The nanobody covered a surface of a Gfo/Idh/MocA family protein from Alteromonadales made up of the chain's first residues, a neighboring acidic loop, and the end of a helix turning into a strand. Computation supplied every structure and every effect on binding described here, and nothing was measured.

Target sequence: MTRINWGIVSTGRIAALFCQDLAFSANSHLYAVAARQQTDADVFAKQYGAEKAYQGYQALFDDPEVDIVYIATPHNFHFQQAYDALMAGKHVL

Starting nanobody, the first lead: QVQLVESGGGSVQAGGSLRLSCAASGTTYRIKAWGWFRQAPGKEREGVAALDLIIGRTYYADSVKGRFTVSLDNAKNTVYLQMNSLKPEDTALYYCAAKERVGAFEDPFANYDYWGQGTQVTVSA

Folding the sequences together gives this model.
Amino acid sequence: MTRINWGIVSTGRIAALFCQDLAFSANSHLYAVAARQQTDADVFAKQYGAEKAYQGYQALFDDPEVDIVYIATPHNFHFQQAYDALMAGKHVL
Amino acid sequence: QVQLVESGGGSVQAGGSLRLSCAASGTTYRIKAWGWFRQAPGKEREGVAALDLIIGRTYYADSVKGRFTVSLDNAKNTVYLQMNSLKPEDTALYYCAAKERVGAFEDPFANYDYWGQGTQVTVSA
């Protein structure tokens, strides 16, 4: 069965709600999460079962196993983060 | 590692139908797109139909639109090509292909990693 690897930008409430919904999708896989601080990413990854936890968003965008990125930061950061993800070849939601 | 095996080829008269199948084995959870390609004698291989699983979209060559349909049975890791209203020009060796990555804005017929050995389709006038 095909599996789509998601990368999650941010570890706040919006990211948590998205990850909860993702668990009900048969073809989606929570692969990676990124936060500004490694400890936030580690805690979030352990809670939701992500395989990778990155400090900083670019490391997530550069991971070739990531297929699509969900950007869950405040909207004033979305353009730059979406641009960086697209330049790394990632689909963005 | 993914292995692809095509089946369903054969001979048919013009106006007829065939359904090709392509079964995948190995690390099939890594497949993010499927493609059907064909190569007639003396011609370059061309893309026929593709299924992008990240955005859920199908693509078709202009020469087959409205006649061919690609579909997936995800539980069986098997993609199909339903070929209706076949013409002699459709005579070719048909290949199944799969890729593990699909870049944003990438050509749906580019950069396939895995290929089957092909199944012959022959359409007589």

Residues are numbered sequentially along each chain, without an antibody numbering scheme. All replacements were in the binder, and each variant was built on and compared with the current lead.

## Variant 1

Arg30His with Arg101Val was strongly disfavored by the calculation. Both arginines, in CDR1 and CDR3 respectively, had formed salt bridges with the target's Glu65, and Arg101 had also met its Pro64. No reliable binding arrangement emerged, possibly because neither new side chain offered a dependable positive charge.

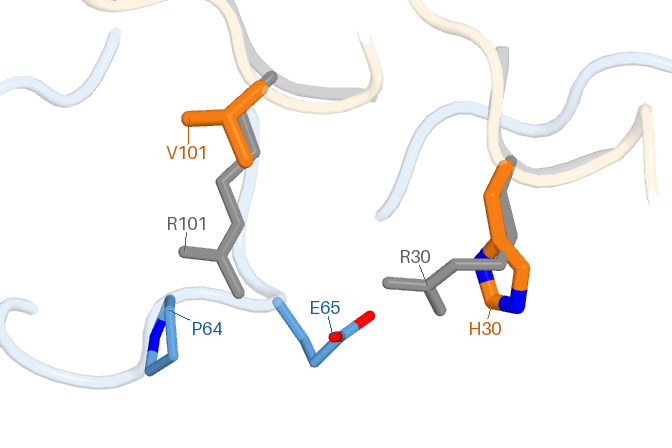
Arg30His and Arg101Val near Pro64 and Glu65, with old side chains in gray, new ones in orange and target residues in blue. In every panel, a dashed line is a polar contact in that particular model; the text counts only contacts that most of the models share.

## Variant 2

The calculation heavily disfavored Ile54Ser, Arg101Ile and Gly103Gln together. Ile54, in CDR2, had rested against the target's Asp67 and His91, while Gly103 had only grazed its Gly89 and His91. The complex became uncertain, and lost hydrophobic bulk, lost charge or added crowding could each have contributed.

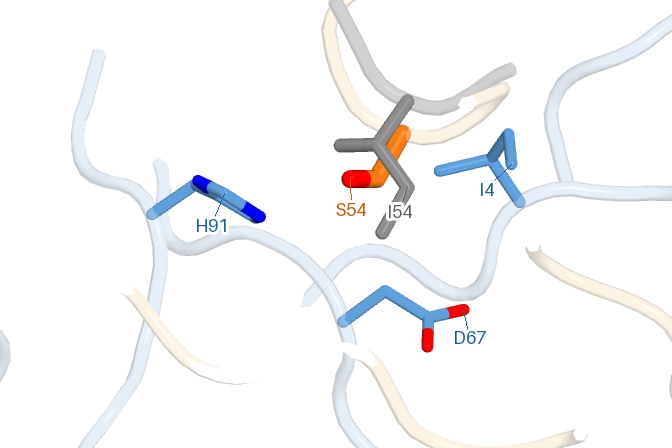
Ile54Ser near the target's Ile4, Asp67 and His91.

## Variant 3

Ala104Ser, in CDR3, was neither favored nor disfavored. Serine kept alanine's backbone hydrogen bond with the target's Gly89, bonded to the backbone of Lys90 and touched His91. The binder's Arg101, however, lost its bond to target Pro64, perhaps offsetting these gains. Alanine stayed.

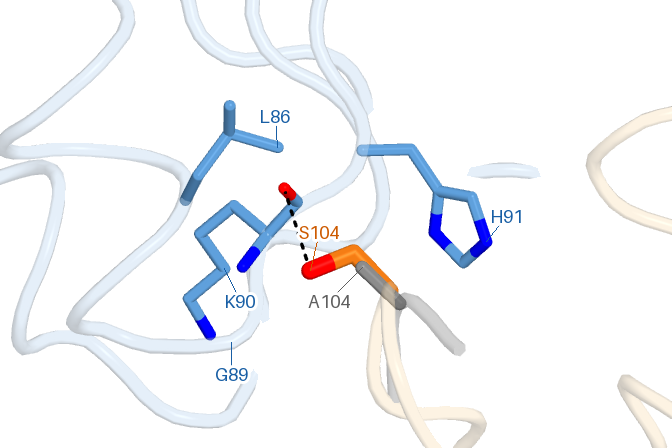
Ala104Ser beside the target's Leu86, Gly89, Lys90 and His91.

## Variant 4

Combining Tyr29Met, Ile54Phe and Val102Pro was sharply disfavored. In CDR1, Tyr29 had leaned on the target's Arg3 and paired with its backbone, while Ile54 and Val102 had both met target His91. A larger ring at 54 or a stiffened CDR3 might have disturbed that fit, but the variant could not be docked convincingly.

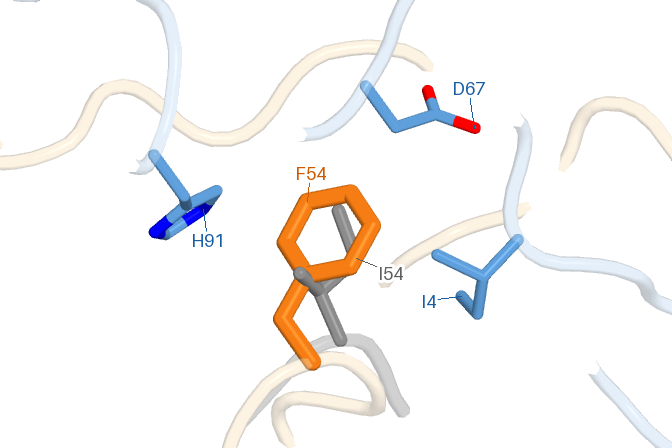
Ile54Phe near the target's Ile4, Asp67 and His91.

## Variant 5

Tyr29Leu plus Gly103Asp was disfavored by a wide margin. Leucine removed the ring that had lain against the target's Arg3, and aspartate put a charge where glycine had skimmed target Gly89 and His91. Without a trustworthy model of the complex, the effects could not be separated.

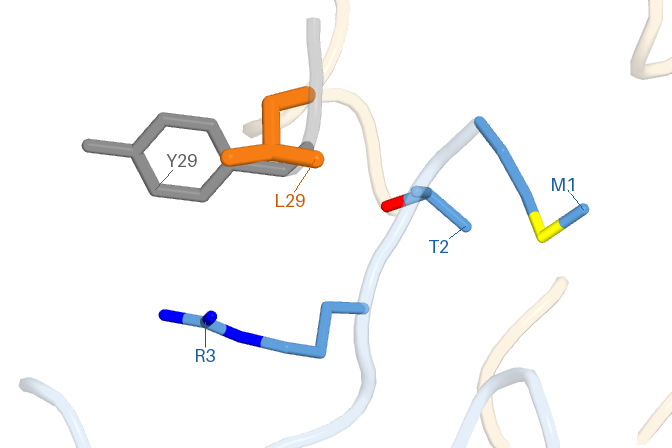
Tyr29Leu beside the target's Met1, Thr2 and Arg3.

## Variant 6

The calculation strongly disfavored Tyr29Glu, Ile54Leu and Arg101Gly as a set, and left the binder's position unresolved. Adding an acid and removing the arginine that had paired with target Glu65 plausibly suited this acidic surface poorly. Leucine also changed the branching of the side chain facing target Asp67 and His91.

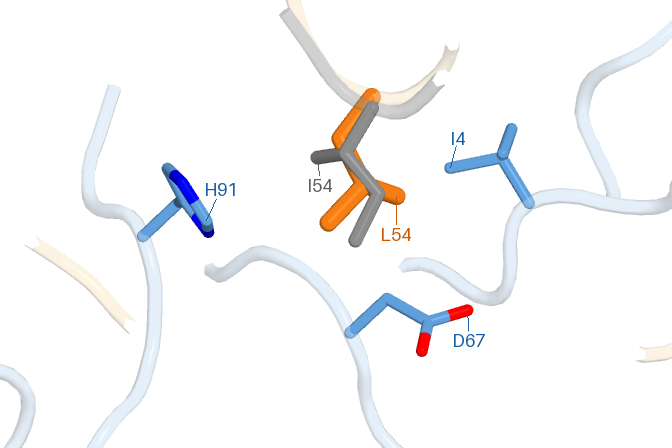
Ile54Leu near the target's Ile4, Asp67 and His91.

## Variant 7

Arg30His paired with Arg101Met was heavily disfavored. Methionine retained much of arginine's length, but both charged partners of the target's Glu65 were gone, and no credible complex formed. As in variant 1, lost charge was a likely cause.

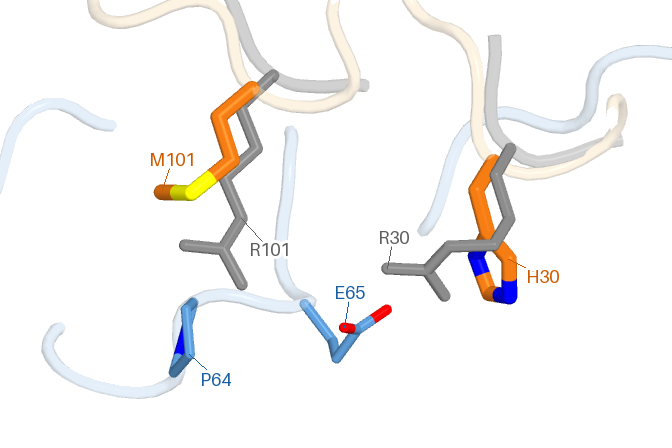
Arg30His and Arg101Met near the target's Pro64 and Glu65.

## Variant 8

Gly103Ser left the calculation essentially indifferent. Like glycine, serine only brushed the target's Gly89 and His91, suggesting room for a small side chain with little to gain. It was not kept.

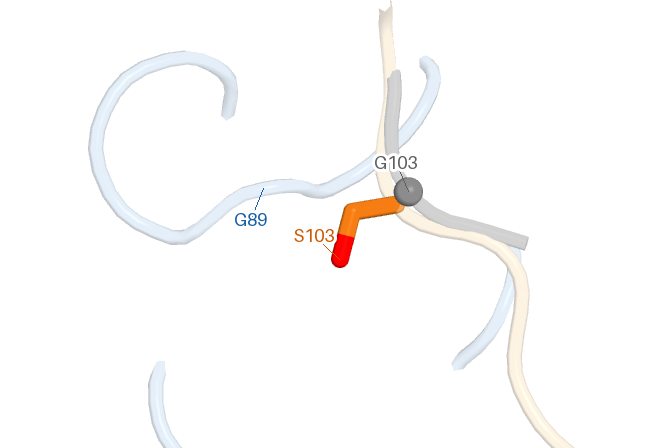
Gly103Ser beside the target's Gly89.

## Variant 9

Thr28Ile, in CDR1, made no appreciable difference. Either residue sat at the fringe of the target's Met1 and Thr2, so the added hydrophobicity apparently found little to cover. Binder Asn74 lost its packing against target Met1, and threonine stayed.

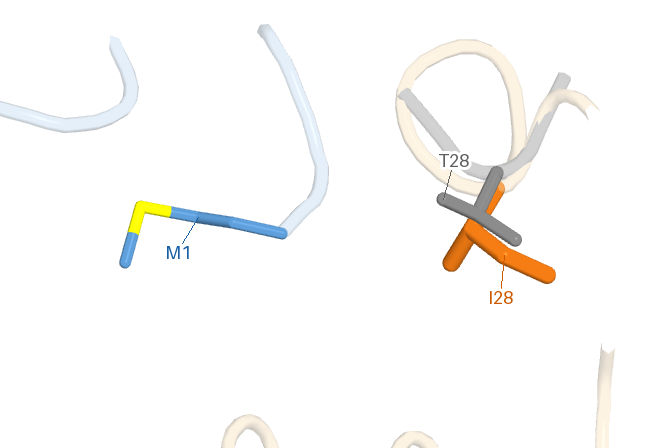
Thr28Ile beside the target's Met1.

## Variant 10

Leu53Asn, in CDR2, was favored by the calculation and became the current lead. Leucine had simply rested against the target's Thr2, whereas asparagine hydrogen-bonded to it, a plausible match for threonine's polar character.

The binder's Lys32 and Asn74 also gained contacts with that threonine, and its Asp52 bonded to target His91. In exchange, binder Val102 lost contact with His91, and binder Ala104 lost its bond to target Gly89.

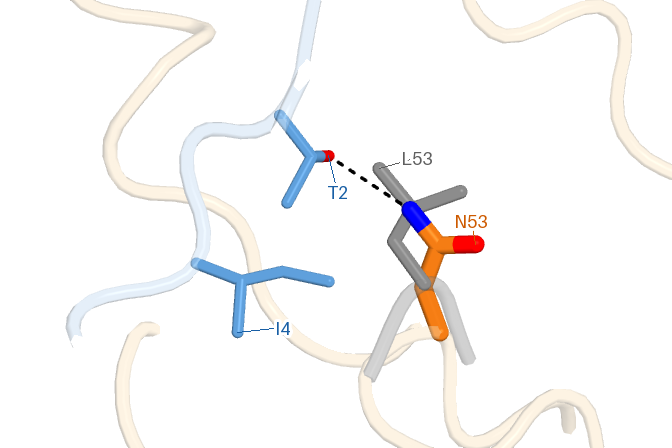
Leu53Asn near the target's Thr2 and Ile4.

## Variant 11

The calculation favored Ala104Pro with Phe105Leu, and both were carried forward. Alanine had by then been bonding to the backbone of the target's Lys90. Proline, which has no backbone amide hydrogen, instead nestled against target Leu86, Lys90 and His91. Leucine kept phenylalanine's contact with Leu86 but not with Met87. A snugger, stiffer CDR3 may explain the pair's gain.

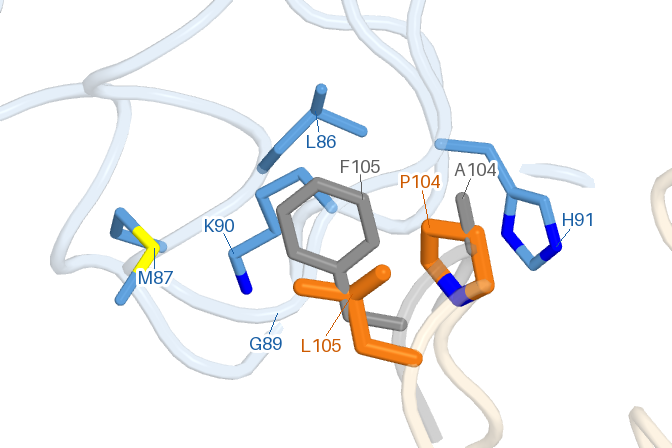
Ala104Pro and Phe105Leu near the target's Leu86, Met87, Lys90 and His91.

## Variant 12

Pro104Ser was disfavored. Serine hydrogen-bonded with the target's Lys90 and His91 but gave up proline's packing against Leu86 and Lys90, and binder Tyr29 lost its packing against target Arg3. The ring's shape or rigidity seemed worth more here than extra hydrogen bonds, and proline was retained.

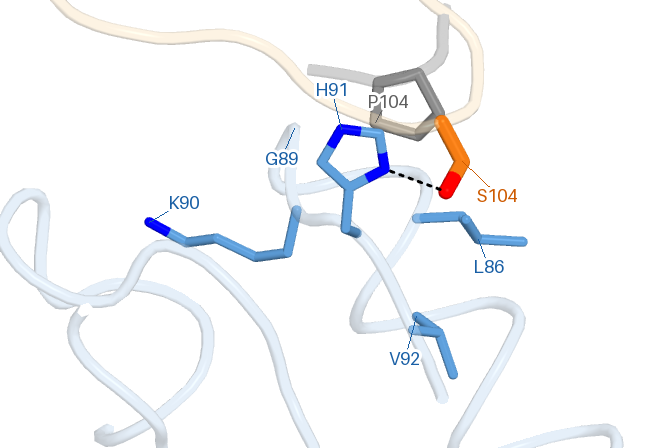
Pro104Ser beside the target's Leu86, Lys90 and His91.

## Variant 13

Thr28Lys together with Pro104Ser was strongly disfavored, yielding no dependable complex. Beyond removing proline's contacts, it placed a long, charged side chain where threonine had grazed the target's Met1 and Thr2. Since serine alone had cost less, lysine probably added to the penalty.

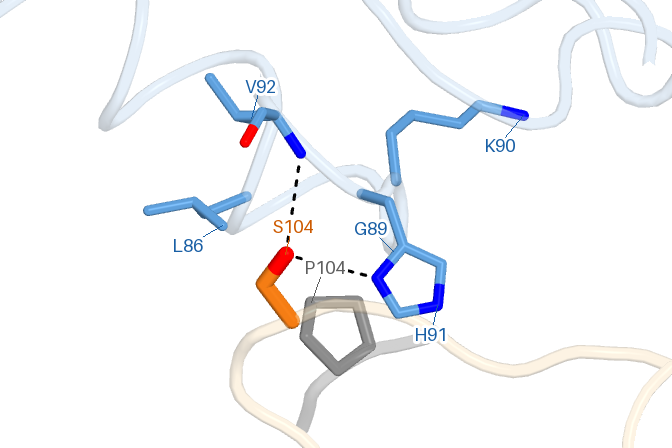
Pro104Ser beside the target's Leu86, Lys90 and His91.

## Variant 14

Asp52Tyr with Asn53His was sharply disfavored by the calculation. The original CDR2 residues had hydrogen-bonded to the target's His91 and Thr2, respectively. Bulkier rings may have been unable to reproduce that geometry, although the resulting model was too uncertain to show this.

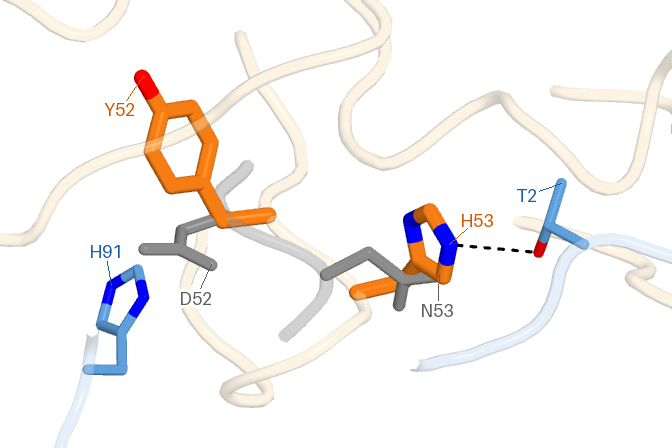
Asp52Tyr and Asn53His near the target's Thr2 and His91.

## Variant 15

On its own, Arg30His was disfavored. The salt bridge with the target's Glu65 disappeared, and the shorter, mostly neutral histidine merely skimmed Thr2. Binder Lys32 and Asn53 also lost contacts with that threonine, as did binder Ile54 with target Ile4. Arg30, which stayed, thus appeared to steady the surrounding interface.

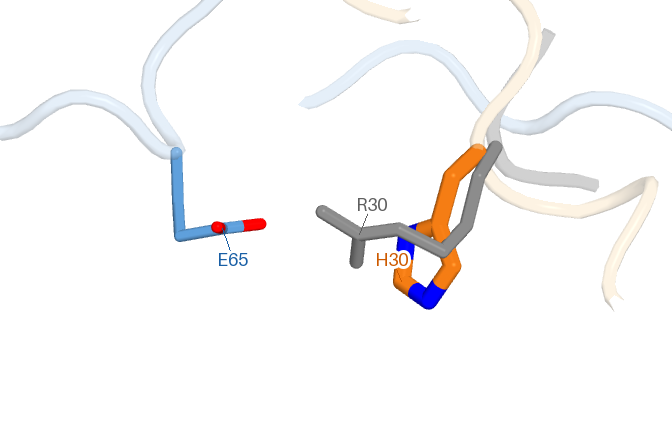
Arg30His near the target's Glu65.

## Variant 16

Tyr29Gln, Trp34Val and Gly103Arg were jointly favored, giving a new current lead. Glutamine preserved the backbone bond with the target's Arg3 but not tyrosine's packing. Valine lightly touched target Met1, where tryptophan had made no lasting contact with the target, and arginine settled against target Gly89.

Binder Ile31 and Leu72 gained packing against Met1, and binder Asn53 against Thr2. Meanwhile, binder Lys32 and Asn74 each lost a contact with Thr2, and Arg101 one with target Pro64. Removing the bulky tryptophan may have made room for Met1, but no replacement was tested separately.

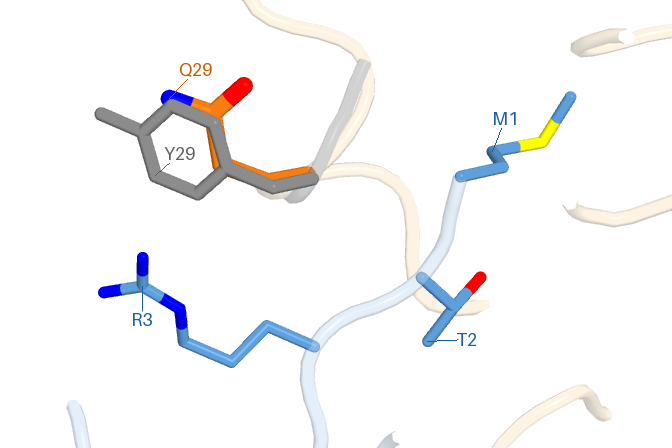
Tyr29Gln beside the target's Met1, Thr2 and Arg3.

## Variant 17

Ile54Phe alone was heavily disfavored, and the binder could no longer be placed reliably. Isoleucine had fitted among the target's Ile4, Asp67, Ile68 and His91, a space probably too tight for a broad aromatic ring. The current lead was unchanged.

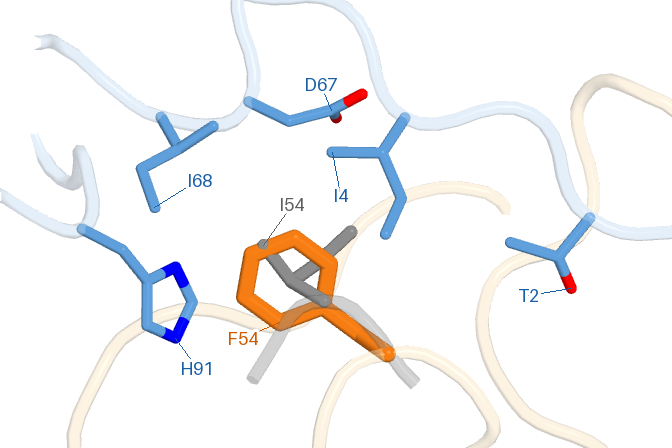
Ile54Phe among the target's Ile4, Asp67, Ile68 and His91.

## The resulting design

Variant 16 was the best overall, with a confidently modelled interface, and was strongly favored over the start. It carried Tyr29Gln, Trp34Val, Leu53Asn, Gly103Arg, Ala104Pro and Phe105Leu.

Final sequence: QVQLVESGGGSVQAGGSLRLSCAASGTTQRIKAVGWFRQAPGKEREGVAALDNIIGRTYYADSVKGRFTVSLDNAKNTVYLQMNSLKPEDTALYYCAAKERVRPLEDPFANYDYWGQGTQVTVSA

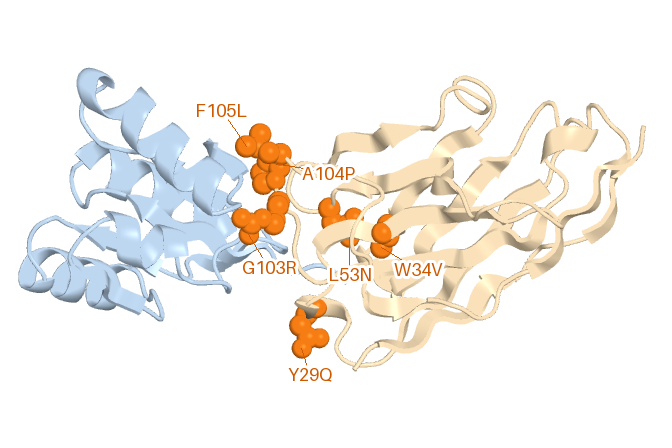
The final complex, with the target in pale blue, the binder in pale orange and side chains differing from the start as orange spheres.

Single replacements gave the clearest guidance. The predictions favored a long, positive side chain at binder position 30 for target Glu65, a small amide at 53 for Thr2, isoleucine at 54 for the space around Ile4 and His91, and proline at 104 against Leu86, Lys90 and His91.

Other binder residues supported these in the final model. Lys32 paired with target Asp67, Asp52 bonded to His91, the backbone at 29 paired with Arg3, and Ile31, Leu72, Asn74 and Asn77 surrounded Met1. Every variant lacking Arg101 was disfavored, but its own role remained uncertain: it was never replaced alone, and it ended up bonded to target Ala88, near the like charge of Lys90.

The predictions argued against histidine at 30, phenylalanine at 54, serine in place of proline at 104, and paired rings at 52 and 53. They favored a binder that met the acidic loop with positive charge and fitted compact side chains around the target's N-terminus and His91.